Scientist: The target is SGT1-like protein, a cochaperone for MIS12 kinetochore complex assembly: MAAAAAGPATAQTFCRSFSDALIDEDPQAALEELTKALEQKPDDAQYYCQRAYCHILLGNYCDAVADAKKSLEFNPNNPTAMLRKGICEYHKKNYAAALETFTEGQKLDSKMISYFLC

The starting design is an 83-residue minibinder: GPSPGEREEEERRRREREIARNRRKIENLDIMYGFPALGTALALAATSSEEERARIIREYREFVAMYKEVRAELEERIREARQ

A model of the two together, with the target as the first chain:
């Protein structure tokens, strides 16, 4: 029944199933869940990238940049984390940093702008 | 289960979230779009090589083409959600 349907994938699916759409519905709740997940797995680049998105929606741009940086520390080739970092630097009026972030992202992945579709 | 009125309201809220999500993406896309233009201008000012200038211009043109494609797709998603 519910245990059978959720059993083998529950931990993996729950920890990996956060999406931008789910975060959009309740960013504060998603932030709390991702923080708990990161306590258990503090080197997960995807969770940091997702928590950065939570912070963006909540207007916490300093926290968002910190999480985007952590995401890039563990996975340097994540275009979504680069985009989120640059957007947050823009909102903090740190335009020189934003230019550097977007310029580096373009060098690493010339199709980085296409990741806004994801 | 939800009544027909509740299903209609759920669908309207889903459409509204879809529209809002894609509008935010366009806003962020337009923010990013301005920085490669500045970076390109700075790079062109810093080089005297004809070969390097041609490469910089070509890469910028490719970036602009991708921007236009991405923006058009996001606008299409919004239009489809409004139907």
């Amino acid at each position: 029944m519910a245990a059978a349907a959720a059993g083998p994938a529950t931990a993996q699916t729950f920890c990996r199933s956060f999406s931008d759409a789910l975060i959009d519905e309740d960013p504060q709740a998603a932030l709390e869940e991702l923080t708990k997940a990161l306590e258990q797995k503090p080197d997960d680049a995807q969770y940091y990238c997702q928590r950065a998105y939570c912070h963006i929606l909540l207007g916490n741009y300093c926290d968002a940049v910190a999480d985007a940086k952590k995401s890039l520390e563990f996975n340097p080739n994540n275009p979504t984390a680069m985009l989120r970092k640059g957007i947050c630097e823009y909102h903090k009026k740190n335009y020189a940093a934003a230019l550097e972030t977007f310029t580096e992202g373009q060098k690493l992945d010339s199709k980085m702008i296409s990741y806004f579709l994801c | 289960g939800p009544s027909p009125g509740e299903r209609e309201e759920e669908e309207r809220r889903r459409r509204e979230r879809e529209i809002a999500r894609n509008r935010r993406k366009i806003e962020n896309l337009d923010i990013m779009y301005g920085f490669p233009a500045l970076g390109t201008a700075l790079a062109l000012a810093a080089t005297s090589s004809e070969e390097e200038r041609a490469r910089i211009i070509r890469e910028y043109r490719e970036f602009v083409a991708m921007y236009k494609e991405v923006r058009a797709e996001l606008e299409e998603r919004i239009r489809e959600a409004r139907q």

How does it sit?

Colleague: Every structure and outcome here is a computational prediction, with no assay behind it. The binder's first helix lays Asn28, Leu29, Ile31, Met32 and Phe35 along a largely hydrophobic target surface, while its Arg21 and Arg24 form salt bridges with the target's Asp24. Its second helix covers the target's C-terminal stretch, around Ile113 and Leu117. The best design so far serves as the template for each variant.

Scientist: The binder's Gly39 grazes the target's Leu99. Does G39A give better affinity?

Colleague: Yes, better predicted affinity, so it enters the template. Ala39 only brushes Leu99 and Thr103, so the gain may come from alanine's greater helix propensity.

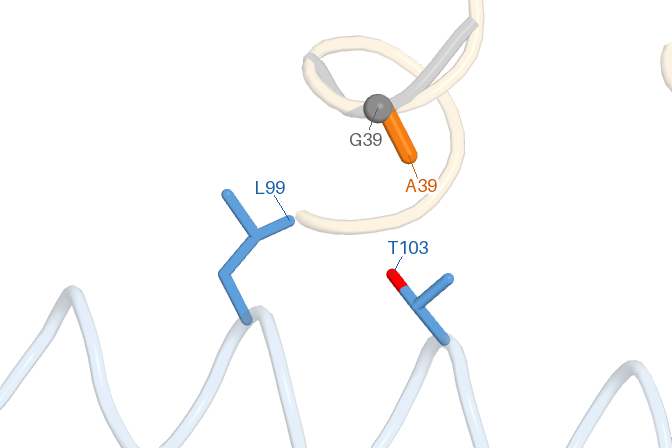
G39A beside the target's Leu99 and Thr103, with the old side chain gray, the new orange and target residues blue. Each close-up shows one of several predicted models, with close polar atoms joined by dashes; only those that persist from model to model count as bonds in the text.

Scientist: Phe35 nestles among the target's Tyr90, Tyr95, Ala98, Leu99 and Phe102. Is binding impaired by F35A?

Colleague: Yes, severely in the prediction. No reliable bound arrangement emerges, presumably because a methyl group leaves that hydrophobic pocket empty.

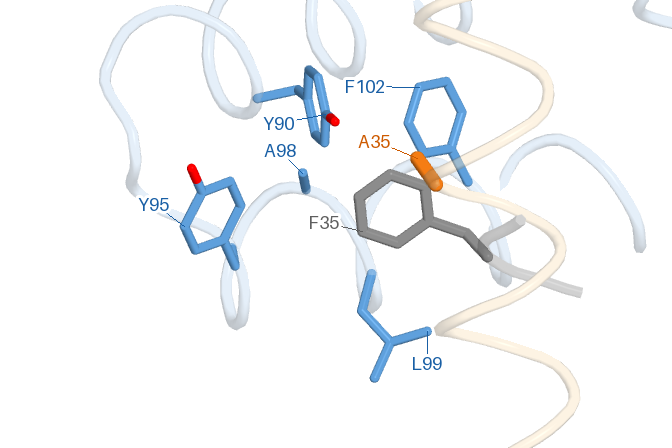
F35A with the target's Tyr90, Tyr95, Ala98, Leu99 and Phe102.

Scientist: Tyr67, on the second helix, rests against the target's Ile113. Does Y67K leave binding intact?

Colleague: No, predicted binding is far poorer, and the binder cannot be placed with confidence. Lysine puts a charge beside a hydrophobic side chain, and the lost ring may also have braced the binder's helices.

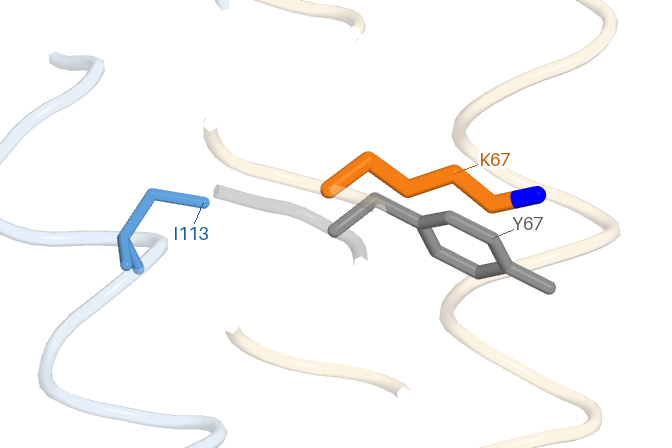
Y67K beside the target's Ile113.

Scientist: Pro36 has no lasting target contact, while Phe63 touches the target's Gln106 and Ile113. Weaker or stronger with P36I/F63N?

Colleague: Stronger, as modelled, and both are carried forward. Ile36 reaches Gln106, and Asn63 hydrogen-bonds to it while still touching Ile113, though the binder's Leu29, Met32 and Tyr67 lose Ile113. Removing a proline could steady the helix, but neither substitution can be credited alone.

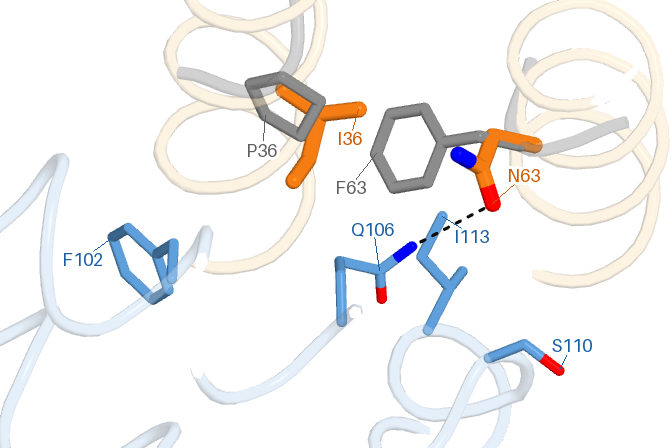
P36I/F63N near the target's Phe102, Gln106 and Ile113.

Scientist: Val70 touches the target's Ile113 and Leu117. With V70W, does the binder become less sticky?

Colleague: Yes, it is predicted to be less sticky. Trp70 adds the target's Ser114, but Asn63's hydrogen bond goes, as do contacts from the binder's Met32 and Met66. The bulky ring probably displaces its neighbours.

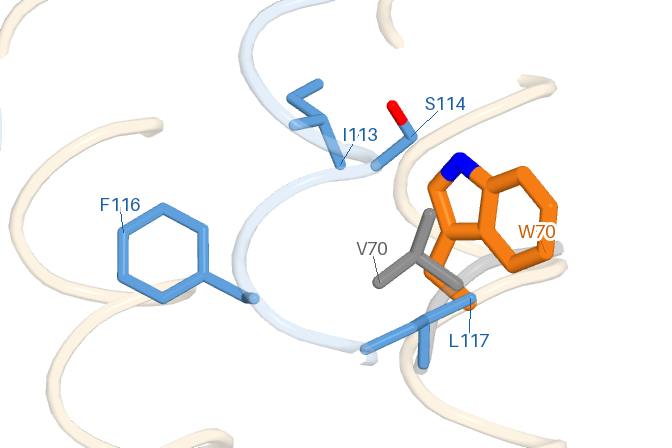
V70W with the target's Ile113, Ser114 and Leu117.

Scientist: Met32 sits against the target's Leu83, Phe102, Gln106, Met112 and Phe116, and Asn63 against Gln106 and Ile113. Does M32F/N63L improve affinity?

Colleague: Yes, computed affinity improves, making this the template. Phe32 trades Gln106 for Ile113, Leu63 keeps Ile113 without the hydrogen bond, and the binder's Leu29 and Tyr67 regain Ile113. Together, the substitutions plausibly pack this hydrophobic patch better.

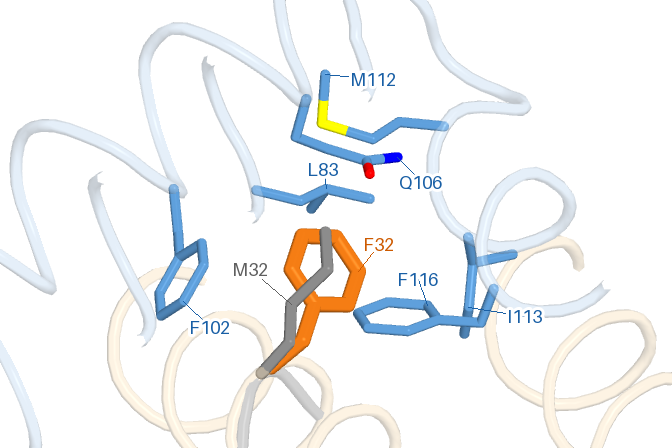
M32F among the target's Leu83, Phe102, Met112, Ile113 and Phe116.

Scientist: Leu38 leans on the target's Leu99, which Leu42 just skims. Is binding impaired by L38F/L42S?

Colleague: No, predicted binding is preserved, and the template stays. Phe38 still meets Leu99, while Ser42 makes no consistent contact. This edge seems permissive.

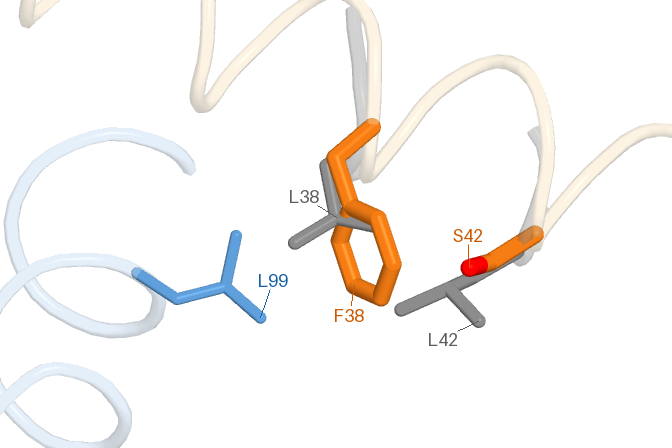
L38F/L42S beside the target's Leu99.

Scientist: Ile31 lies on the target's Ile87 and Tyr90, and Phe35 fills its pocket. Does I31R/F35M leave binding intact?

Colleague: No, modelled binding is greatly impaired. The binder shifts: Arg31 finds no stable partner, Met35 moves to Ile87 and Tyr90, and the salt bridges to the target's Asp24 break. The new charge, the missing ring or both could be responsible.

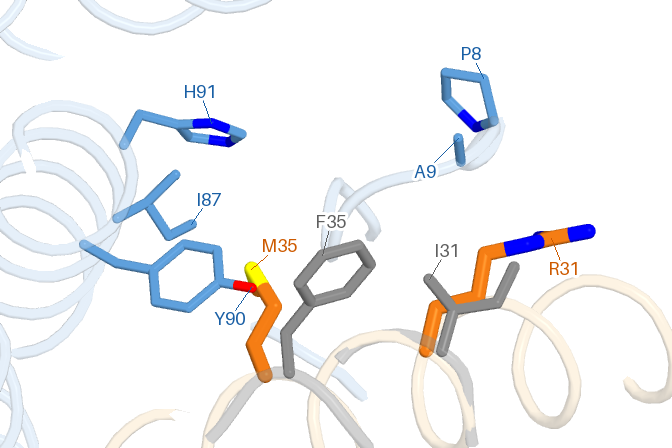
I31R/F35M near the target's Ile87 and Tyr90, with the old binder overlaid on the new pose.

Scientist: Ala39 brushes the target's Leu99 and Thr103, and Val70 touches Leu117. Weaker or stronger with A39L/V70L?

Colleague: Weaker, by prediction. Leu39 presses on Thr103 and Leu70 adds Ile113 and Ser114, but the binder's Lys25 loses a hydrogen bond to the backbone of the target's Cys118, and Ile36 leaves Phe102. Crowding at 70 would fit the tryptophan result, though this pair cannot establish it.

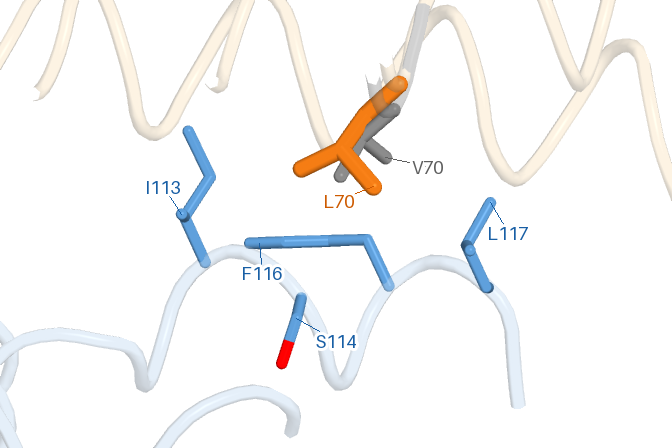
V70L with the target's Ile113, Ser114 and Leu117.

Scientist: Arg21 touches the target's Ala21 and forms a salt bridge with Asp24. Does R21H make the binder less sticky?

Colleague: No, about equally sticky in the model. His21 hydrogen-bonds to Asp24, perhaps compensating, although the binder's Arg24 loses its bond to the target's Tyr53. The template keeps arginine.

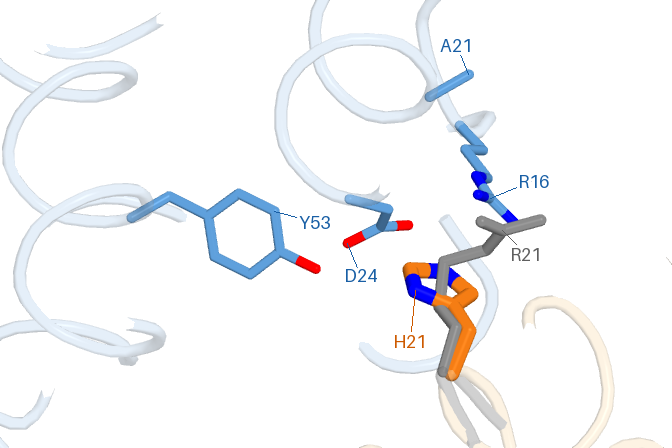
R21H near the target's Ala21, Asp24 and Tyr53.

Scientist: Glu27 has no regular contact, while Arg77 touches the target's Leu117 and hydrogen-bonds to its backbone. Does E27V/R77Q give better affinity?

Colleague: No, about equal predicted affinity, so neither is kept. Neither new residue holds onto the target, suggesting that Arg77's peripheral bond contributes little.

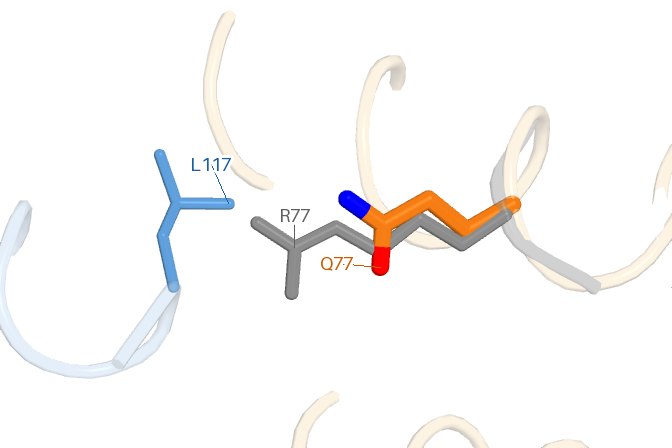
R77Q beside the target's Leu117.

Scientist: Ile31 touches the target's Ile87 and Tyr90, and Phe32 sits in the patch around Phe102 and Phe116. Is binding impaired by I31M/F32L?

Colleague: Yes, it is predicted to be impaired. Met31 adds Phe102 and Leu32 keeps all the ring's partners, while the binder's Arg24 loses a hydrogen bond and Lys25 switches one. Leucine may fill the space less well, but the contacts don't settle the cause.

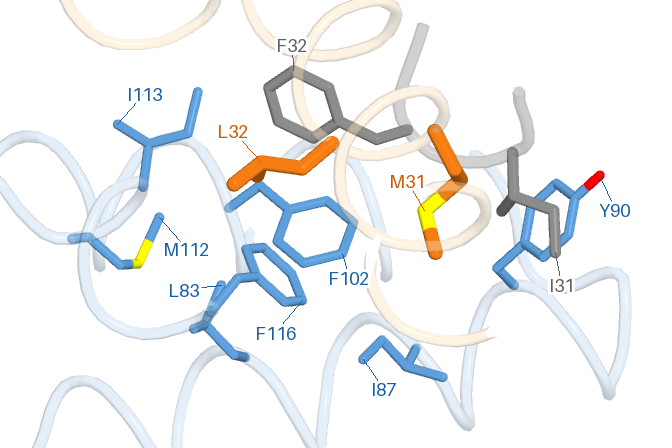
I31M/F32L among the target's Ile87, Tyr90, Phe102 and Phe116.

Scientist: Phe35 occupies the target's pocket around Tyr90, Ala98 and Phe102. Does F35W leave binding intact?

Colleague: No, computed binding suffers, though less than with alanine. Trp35 loses Ala98, and the binder's Leu38 loses the target's Leu99. The pocket seems sized for phenylalanine, with the larger ring seating less deeply.

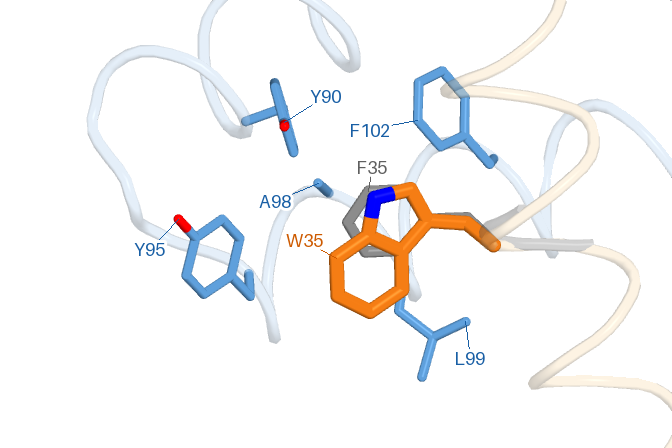
F35W with the target's Tyr90, Tyr95, Ala98, Leu99 and Phe102.

Scientist: Ala39 skims the target's Leu99 and Thr103, and Leu63 touches Ile113. Weaker or stronger with A39W/L63I?

Colleague: Neither, as predicted, so the template stands. Trp39 spreads over the target's Thr103, Gln106 and Lys107, and Ile63 turns to Gln106. The binder's Ile36 and Tyr67 lose contacts, so gains and losses may cancel.

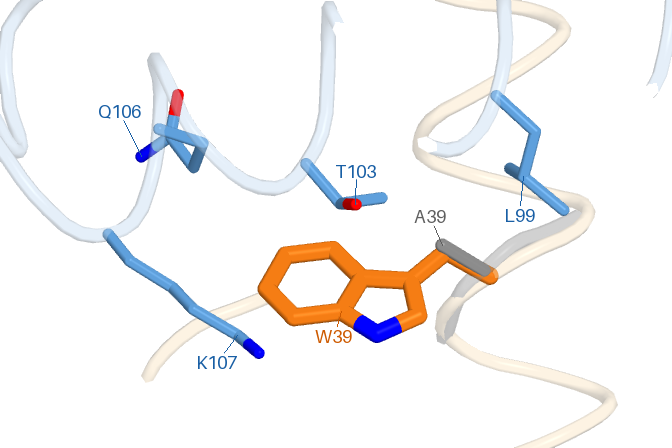
A39W near the target's Thr103, Gln106 and Lys107.

Scientist: Asn28 meets the target's Ile87 and Phe116, and Leu74 meets Leu117. Is the N28D/L74I variant less sticky?

Colleague: No, it is expected to be equally sticky, and is set aside. Both keep their partners, probably because their sizes hardly change.

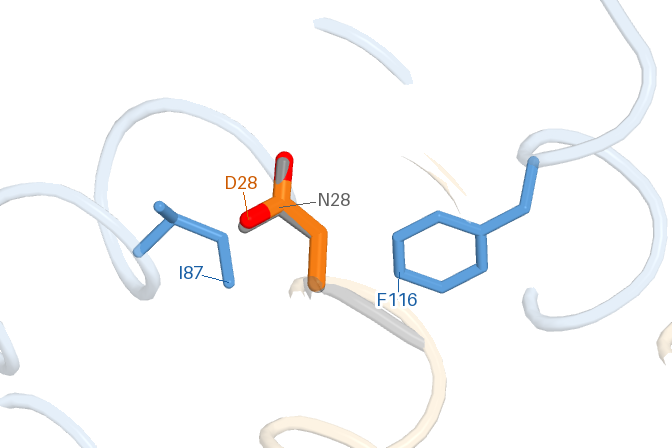
N28D with the target's Ile87 and Phe116.

Scientist: Leu42 only grazes the target's Leu99. Does L42I give better affinity?

Colleague: No, modelled affinity is about equal, so leucine stays. Ile42 is just as marginal a contact.

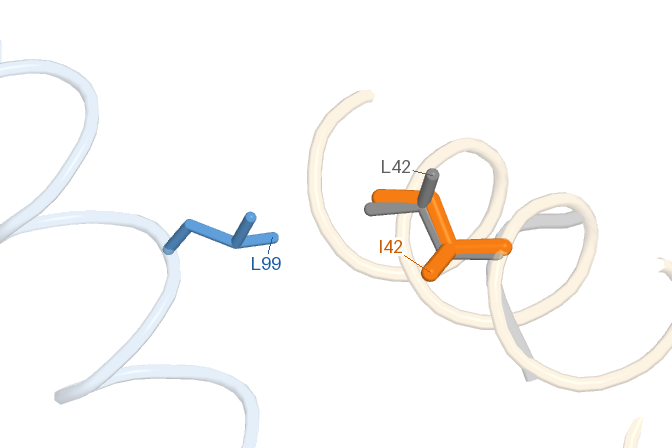
L42I beside the target's Leu99.

Scientist: Ile31 rests on the target's Ile87 and Tyr90, and Ala39 lies near Leu99 and Thr103. Is binding impaired by I31V/A39E?

Colleague: No, it is preserved in the prediction, without displacing the template. Val31, also branched and hydrophobic, keeps both partners. Glu39 touches Thr103, probably with its charge exposed to water.

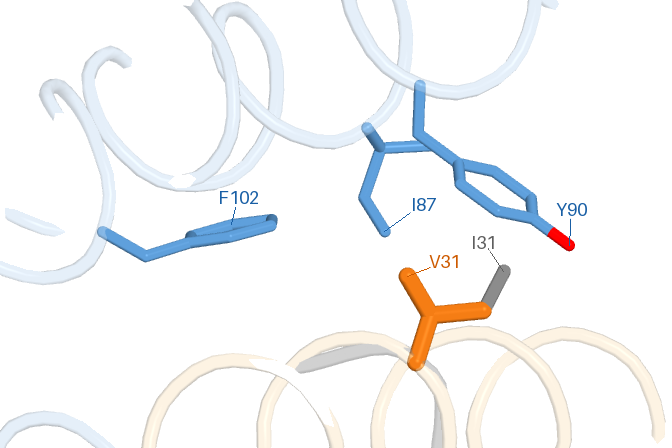
I31V near the target's Ile87, Tyr90 and Phe102.

Scientist: Arg77 touches the target's Leu117 and bonds to its backbone. Does R77L leave binding intact?

Colleague: Yes, predicted binding is essentially untouched, and the template is unchanged. Leu77 loses both interactions, again suggesting they are dispensable.

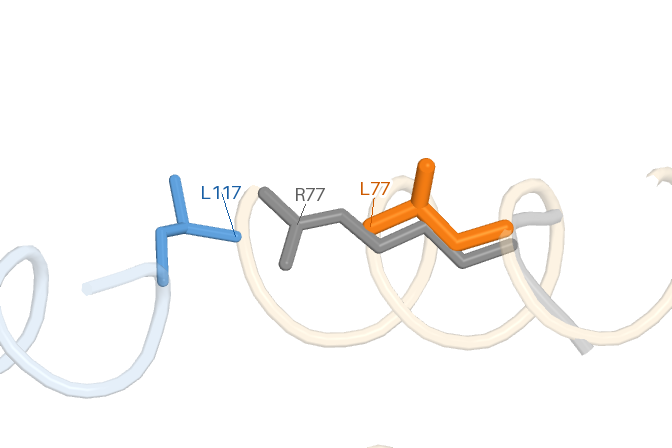
R77L beside the target's Leu117.

Scientist: Met66 reaches the target's Lys111 and Ile113. Weaker or stronger with M66I?

Colleague: Neither, in the model, so methionine stays. Ile66 gives up Lys111 but keeps Ile113, likely the more useful contact.

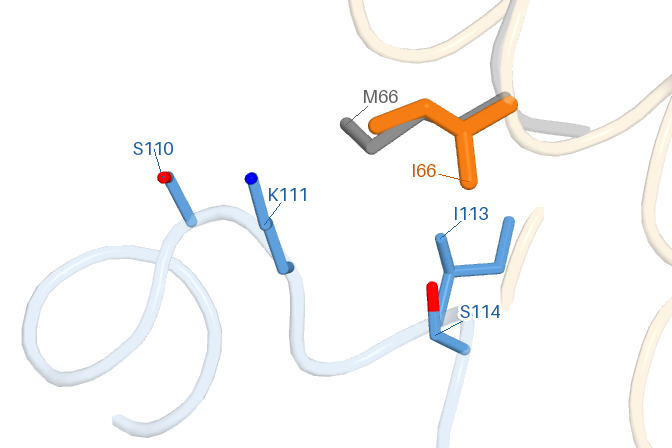
M66I near the target's Lys111 and Ile113.

Scientist: Which design comes out best overall?

Colleague: The template carrying M32F/P36I/G39A/F63L, with a confidently modelled interface and far better predicted binding than the start: GPSPGEREEEERRRREREIARNRRKIENLDIFYGFIALATALALAATSSEEERARIIREYRELVAMYKEVRAELEERIREARQ

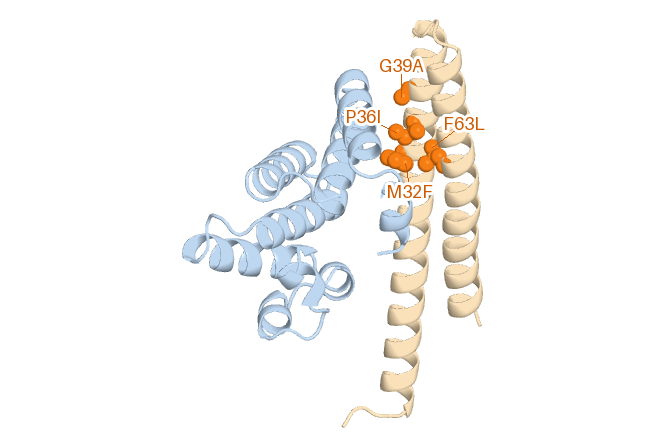
The final complex, target pale blue and binder pale orange, with side chains that differ from the start as orange spheres.

Scientist: What does this target want from a binder?

Colleague: The predictions favor well-fitted hydrophobic side chains at the centre. Binder position 35 wants phenylalanine in the pocket by the target's Tyr90 and Phe102. Position 31 suits isoleucine or valine, and Tyr67 is best kept beside the target's Ile113. Phe32, Ile36 and Leu63 are favored too, though each arrived in a pair. Position 39 prefers alanine to glycine, and 70 does best with compact valine.

Binder positions 21, 38, 42, 66 and 77 tolerate the substitutions tried. The predictions argue against shrinking or enlarging Phe35, putting lysine at 67, adding bulk at 70 and, less certainly, putting arginine at 31. Touching more target residues does not by itself improve predicted binding.